Designing a minibinder against a Halovivax ArsR-type domain

An exposed β-strand poses two chemical problems: its backbone needs hydrogen-bond partners, and its side chains mix greasy groups with charged ones. That is the site here, on an HTH arsR-type domain-containing protein from Halovivax. The structures and the effect of every mutation come from computation, not measurement.

Target sequence: MTGDERLRATVSALDDPTCRAILEALDEPTAAATLAERCDVSSSTVYRKLERLQRAGLVERRVVIRADFSQTVRYATTFDEISIGVDDLRAAQLAADGR

Starting binder, 94 residues: GRFEVTERERVDPNTGRRVRARVVEYIPDNPEKDELSGEAVLYPYDPAGTLVQVHITLSRRDGIVARKVFILPADISDRDAAKRFQAFIDEVNQ

Co-folded model of the target and the binder:
Amino acid sequence: MTGDERLRATVSALDDPTCRAILEALDEPTAAATLAERCDVSSSTVYRKLERLQRAGLVERRVVIRADFSQTVRYATTFDEISIGVDDLRAAQLAADGR
Amino acid sequence: GRFEVTERERVDPNTGRRVRARVVEYIPDNPEKDELSGEAVLYPYDPAGTLVQVHITLSRRDGIVARKVFILPADISDRDAAKRFQAFIDEVNQ
Repeated sequence: MTGDERLRATVSALDDPTCRAILEALDEPTAAATLAERCDVSSSTVYRKLERLQRAGLVERRVVIRADFSQTVRYATTFDEISIGVDDLRAAQLAADGR
Repeated sequence: GRFEVTERERVDPNTGRRVRARVVEYIPDNPEKDELSGEAVLYPYDPAGTLVQVHITLSRRDGIVARKVFILPADISDRDAAKRFQAFIDEVNQ
């Protein structure tokens, strides 16, 4: 993924109010059903938004397997802080122009 | 203990190249009690993508206590990979 593609994916995800709500709800690794309840959205919507957040690199999917080998899926943020400076914008524009 | 499965970038020990690999981490229930911890990394093995080479490292507080390398089908489930990892953990605990 180019720097432009990554910047665009991040900005696009953060522009989506449901994606922002999901990120706010991820104060710890959390199951999709719990996120759907907390964000008041359908299961299909939360999975679609989580996939989008994963492609942007903002969320990772974890499979938790317990001692009895039952498994659950939880999601976690990959970052504590996102920072975008002018240098980040210039690098993304150069990558886009070089395409 | 429990297992946590993610996909991470790792350096392939055979080629030295960065690859996306499935990682199965083993986390003990009581880490303060010097219980075993470790990880199994499933590296793509063959060009056709049908096999993975699994590298397991088990540790205690004072360092690595055991390692194992073996081959599995690339489509092995997370649960079955965890079961294979558990089998090695049990072997080491004997």

The binder's first strand pairs with the target, F3 and V5 making backbone hydrogen bonds to target I65 and V63. Binder T6 rests against target R62, and R8 forms a salt bridge with target E60. From the binder's helix, R79, A82, K83 and Q86 surround target F69. This design is the current lead until a variant outranks it.

Q: What does E4→K/D78→E/K83→R do?

A: It ranks far lower, with no reliable bound structure. Binder K4 would put a positive charge near target R62, but the helix mutations could also be responsible.

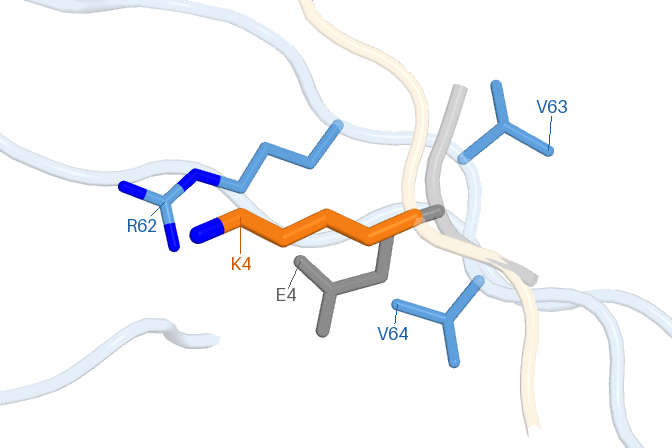
E4→K laid onto the earlier design's pose near target R62, V63 and V64, with the old side chain gray, the new orange and the target blue. Only one of the repeated predictions is pictured each time, with dashes for its possible hydrogen bonds; the discussion ignores those that don't recur across predictions.

Q: And E4→D alone?

A: This ranks higher and becomes the current lead. Aspartate keeps the charge on a shorter side chain. Both residues only graze target R62, V63 and V64, so the contacts leave the gain unexplained.

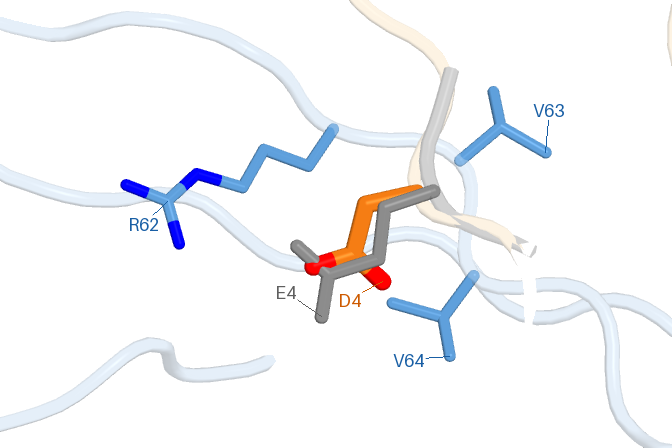
E4→D beside target R62, V63 and V64.

Q: How does F3→Y/D78→L/Q86→N fare?

A: It is predicted to be severely damaging, and no dependable pose emerges. The original residues touch target I65, V63 and F69 respectively, so three contacts are disturbed together.

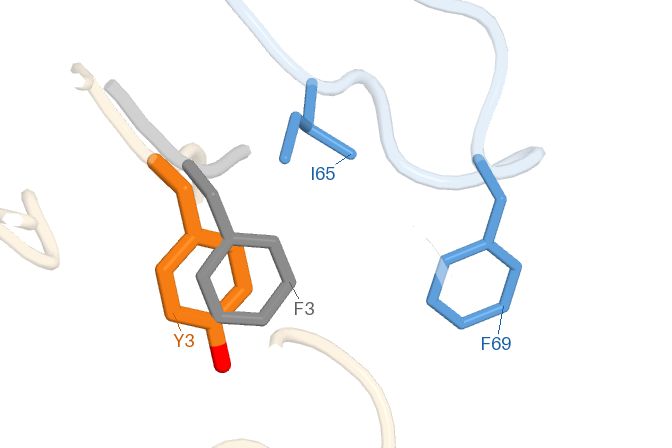
F3→Y with target I65 and F69.

Q: What about just F3→L?

A: The variant ranks much lower. Leucine keeps the backbone bond and packing with target I65, and binder R2 gains target V64, but binder A82 loses target F69. An aromatic ring may help hold strand and helix together around the target.

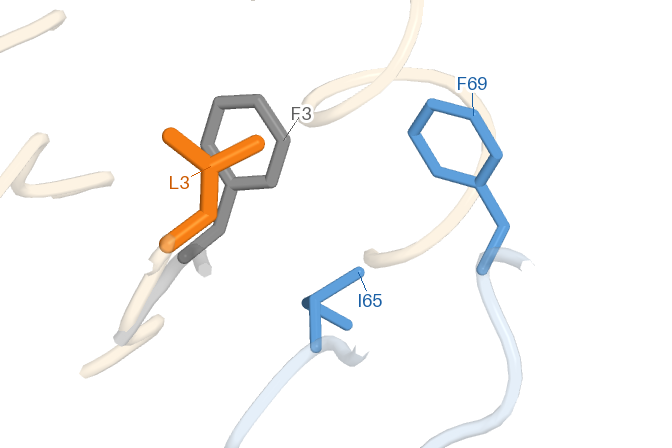
F3→L with target I65 and F69.

Q: What happens with R2→Y?

A: The ranking falls sharply. Where arginine brushes target V64, I65 and R66, tyrosine settles against V64, and binder D4 gains a salt bridge to target R62. These apparently helpful contacts do not explain the loss.

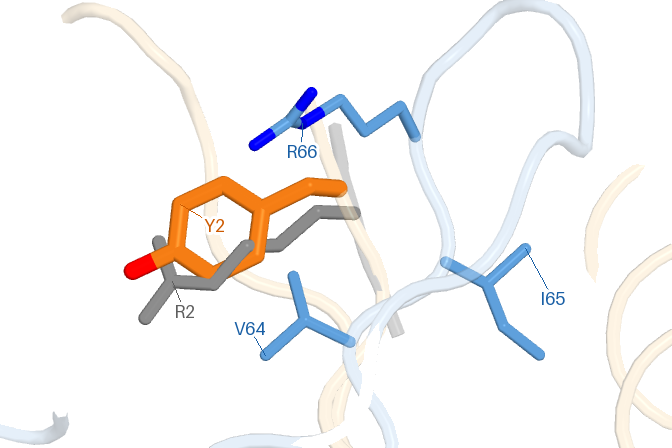
R2→Y near target V64, I65 and R66.

Q: How does D4→I/R8→K/K83→Q compare?

A: It is predicted to be tolerated, ranking about level with the current lead, which stays. Isoleucine lies against target R62, and glutamine still meets target F69. Lysine preserves the bridge to target E60 without arginine's close approach to the like-charged R62. Small gains and losses could be cancelling.

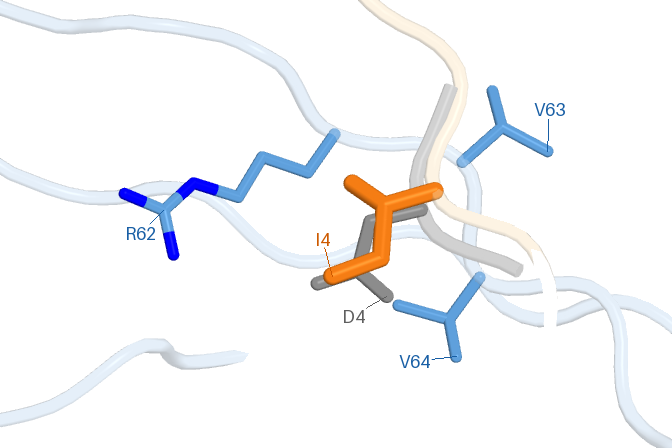
D4→I beside target R62, V63 and V64.

Q: What comes of F3→L/V5→Y/K83→W?

A: It ranks far lower, without a trustworthy pose. F3→L is already costly alone, so the effect of larger rings facing target V63 and F69 remains unknown.

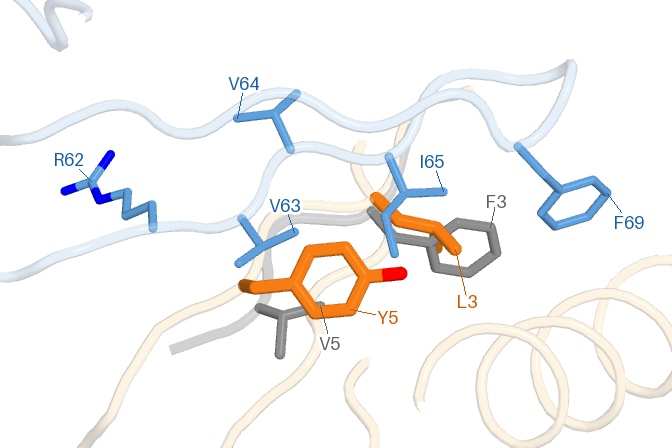
F3→L and V5→Y laid onto the earlier design's pose, with target R62, V63, V64, I65 and F69.

Q: And D4→L/D78→Y/A82→W?

A: Heavy damage is predicted, and the binder cannot be placed with confidence. Binder A82 sits against target I65 and F69, where tryptophan may not fit, though tyrosine could also crowd target V63.

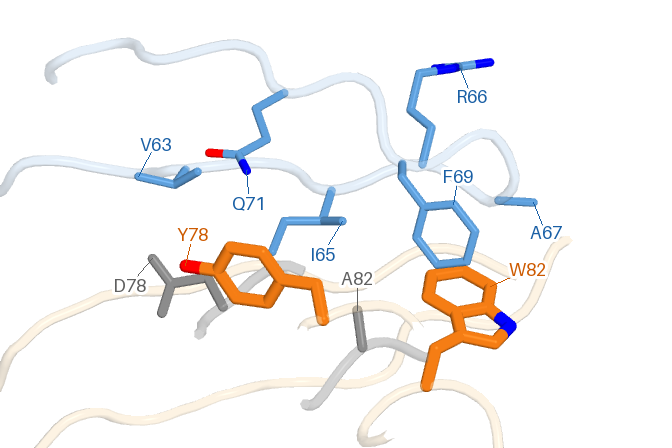
A82→W and D78→Y with target V63, I65, F69 and Q71.

Q: Where does G1→I/R8→H/A82→V rank?

A: Far below the current lead. Isoleucine, like glycine, hardly reaches target R66 and A67, while histidine trades the salt bridge to target E60 for a hydrogen bond. Valine keeps alanine's partners, but binder F3 stops packing against target I65 and binder Q86 leaves target F69. Both crowding and weaker charge pairing are plausible causes.

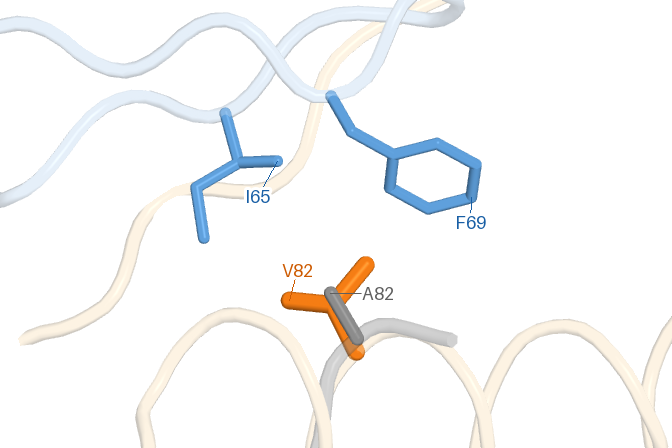
A82→V with target I65 and F69.

Q: What does F3→Y/V5→A/R79→Q do?

A: This variant ranks much lower. Tyrosine keeps its contacts with target I65, but alanine retains only the backbone bond to target V63. Binder Q79 and T6 gain hydrogen bonds to the backbone of target F69 and R61, while T6 leaves target R62. The new bonds may not repay the lost packing.

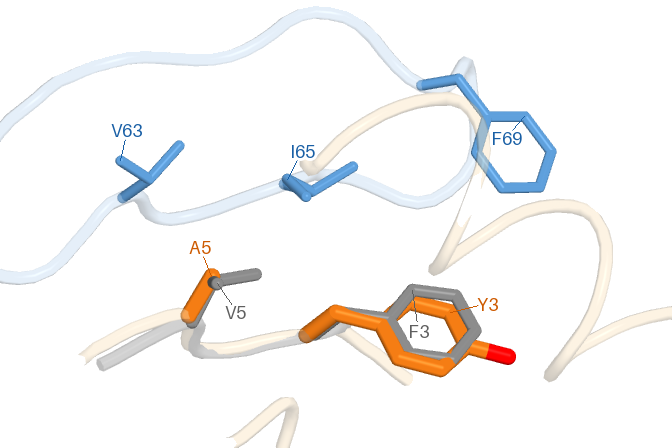
F3→Y and V5→A with target V63, I65 and F69.

Q: What about F3→W?

A: Tryptophan is predicted to be tolerated, with essentially no change in rank, and is not carried forward. It keeps both interactions with target I65 and also reaches target R66 and F69. This fits a preference for an aromatic ring, with no evident reward for extra size.

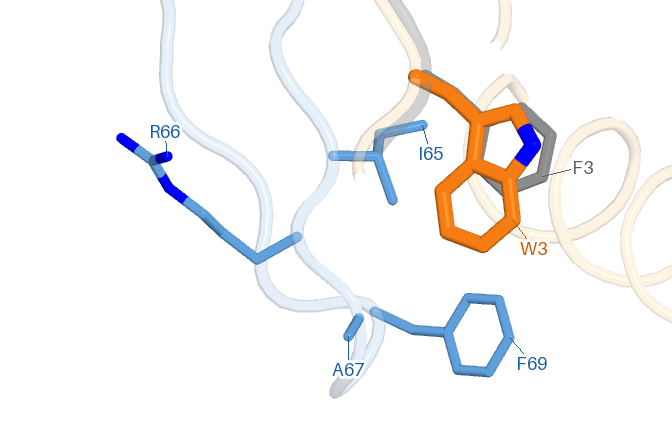
F3→W with target I65, R66, A67 and F69.

Q: How does R2→Y/R61→P/R79→K fare?

A: It ranks far lower. Binder Y2 again meets target V64, and the bridge from binder D4 to target R62 reappears. Binder loop position 61 has no lasting target contact either way, and K79 still touches target F69. R2→Y could account for the drop by itself.

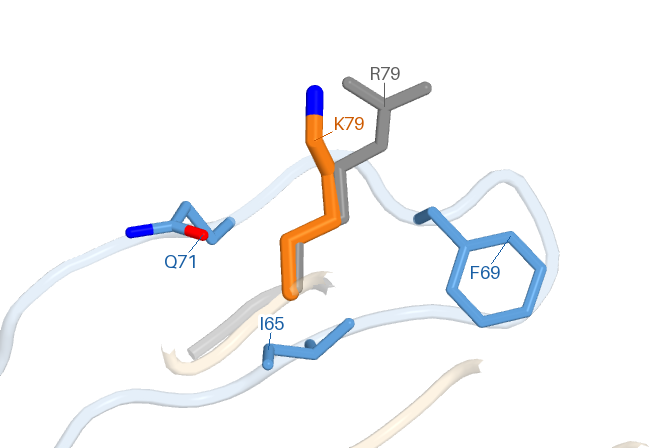
R79→K with target I65, F69 and Q71.

Q: What happens with D4→M/D78→N/R79→I?

A: The combination is predicted to be advantageous and becomes the current lead. Methionine packs against target R62, which aspartate only skimmed, while asparagine loosens the contact with target V63. Isoleucine extends arginine's contact with target F69 to include I65 and Q71. A branched hydrocarbon plausibly suits this largely greasy patch, although no variant separates the three contributions.

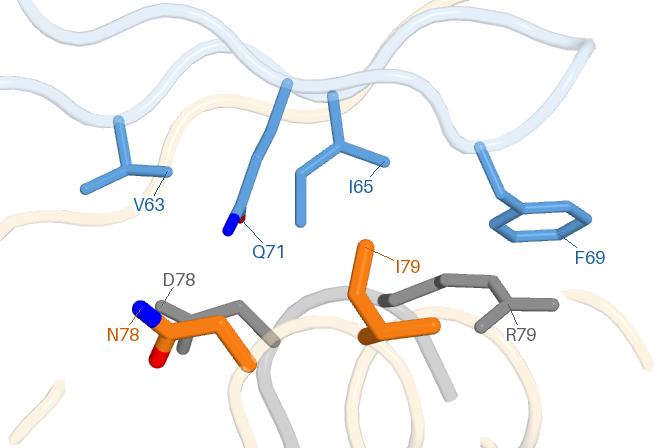
R79→I and D78→N with target V63, I65, F69 and Q71.

Q: And A82→M on that background?

A: It ranks lower. Methionine touches target F69 as well as I65, alanine's only partner in the current lead. Binder R2 and M4 gain target V64, and binder E9 bridges to target R6. However, binder F3 loses its packing against target I65, suggesting that the longer side chain competes for its space.

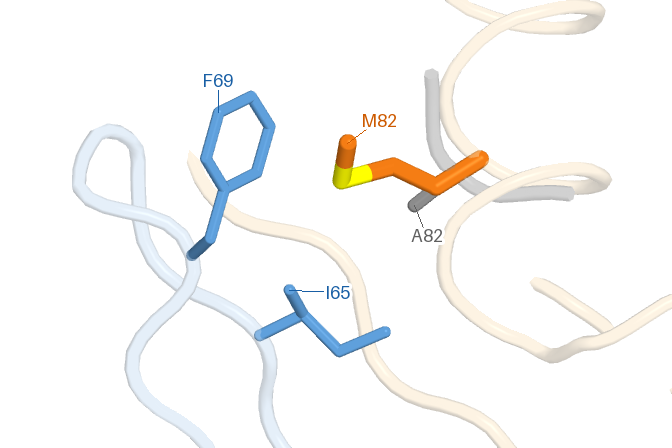
A82→M with target I65 and F69.

Q: What comes of G1→W/R8→Y/Q86→Y?

A: The set is predicted to be strongly damaging. Tryptophan now covers target R66, A67 and F69, and binder Y86 presses closer to target F69. But binder Y8 gives up the bridge to target E60, while binder T6 and A82 lose target R62 and I65. Added aromatic surface seems a poor trade for these contacts.

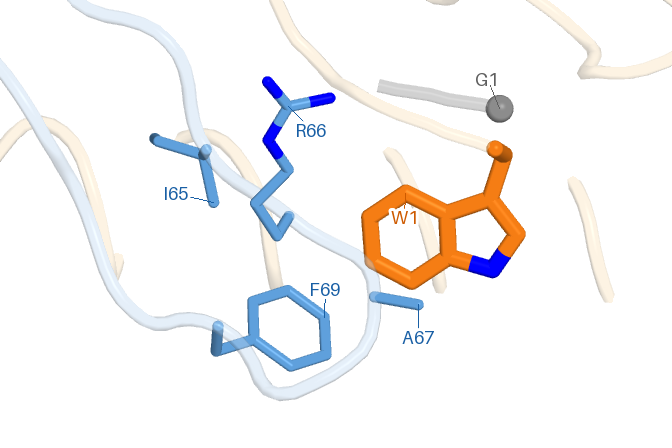
G1→W with target I65, R66, A67 and F69.

Q: How does F3→Y/T6→I/A82→I compare?

A: It ranks far lower. Tyrosine keeps only the backbone bond to target I65, and binder position 6 shifts from target R62 to E60. Binder I82 touches target I65 and M4 gains target V64, but binder I79 loses target I65 and Q71. Bulk at 82 may again be displacing its neighbours.

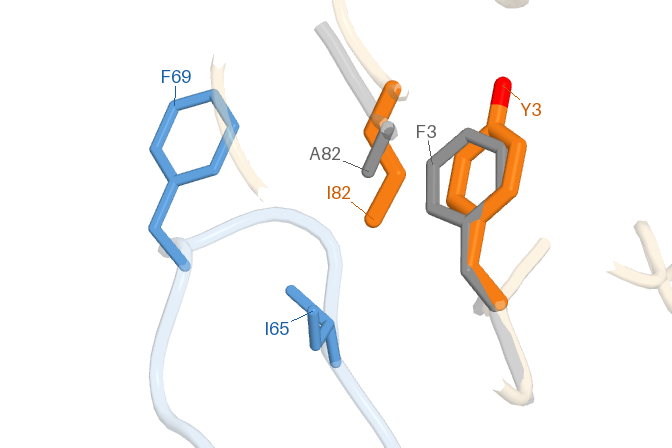
F3→Y and A82→I with target I65 and F69.

The best design overall carries E4→M/D78→N/R79→I relative to the start. It ranks higher than the starting binder, and its interface is confidently predicted.

Final sequence: GRFMVTERERVDPNTGRRVRARVVEYIPDNPEKDELSGEAVLYPYDPAGTLVQVHITLSRRDGIVARKVFILPADISNIDAAKRFQAFIDEVNQ

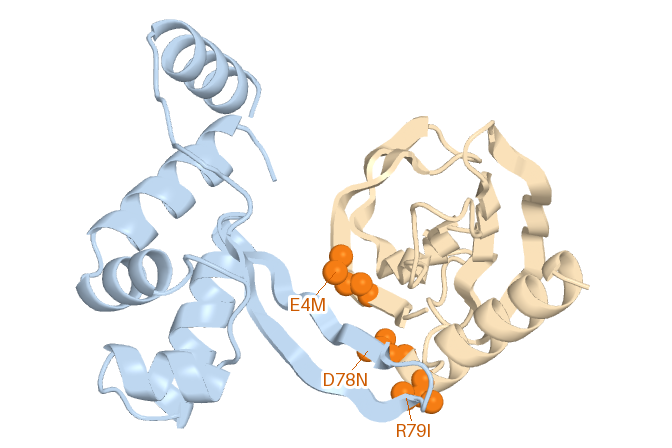
The final complex, with the target pale blue, the binder pale orange and side chains that differ from the start as orange spheres.

The predictions favor a binder strand whose positions 3 and 5 pair with the backbone of target I65 and V63. Position 3 does best with phenylalanine or tryptophan, and valine stays at 5. Toward target R62 and E60, the best design uses M4, T6 and a positive side chain at 8, where lysine also appears acceptable. On the helix, the favored arrangement is a small alanine at 82 against target I65, with hydrophobic I79 spanning target I65, F69 and Q71 and K83 resting on F69. The support for I79, M4 and N78 is shared among them.

The clearest things to avoid are leucine at 3, tyrosine at 2 and methionine at 82, each predicted to be damaging alone. Other enlargements at 82, tyrosine at 3 and loss of the charge at 8 appear only in combinations, all of which rank far lower. Here, the predictions favor preserving the packing around target I65 over simply adding contacts.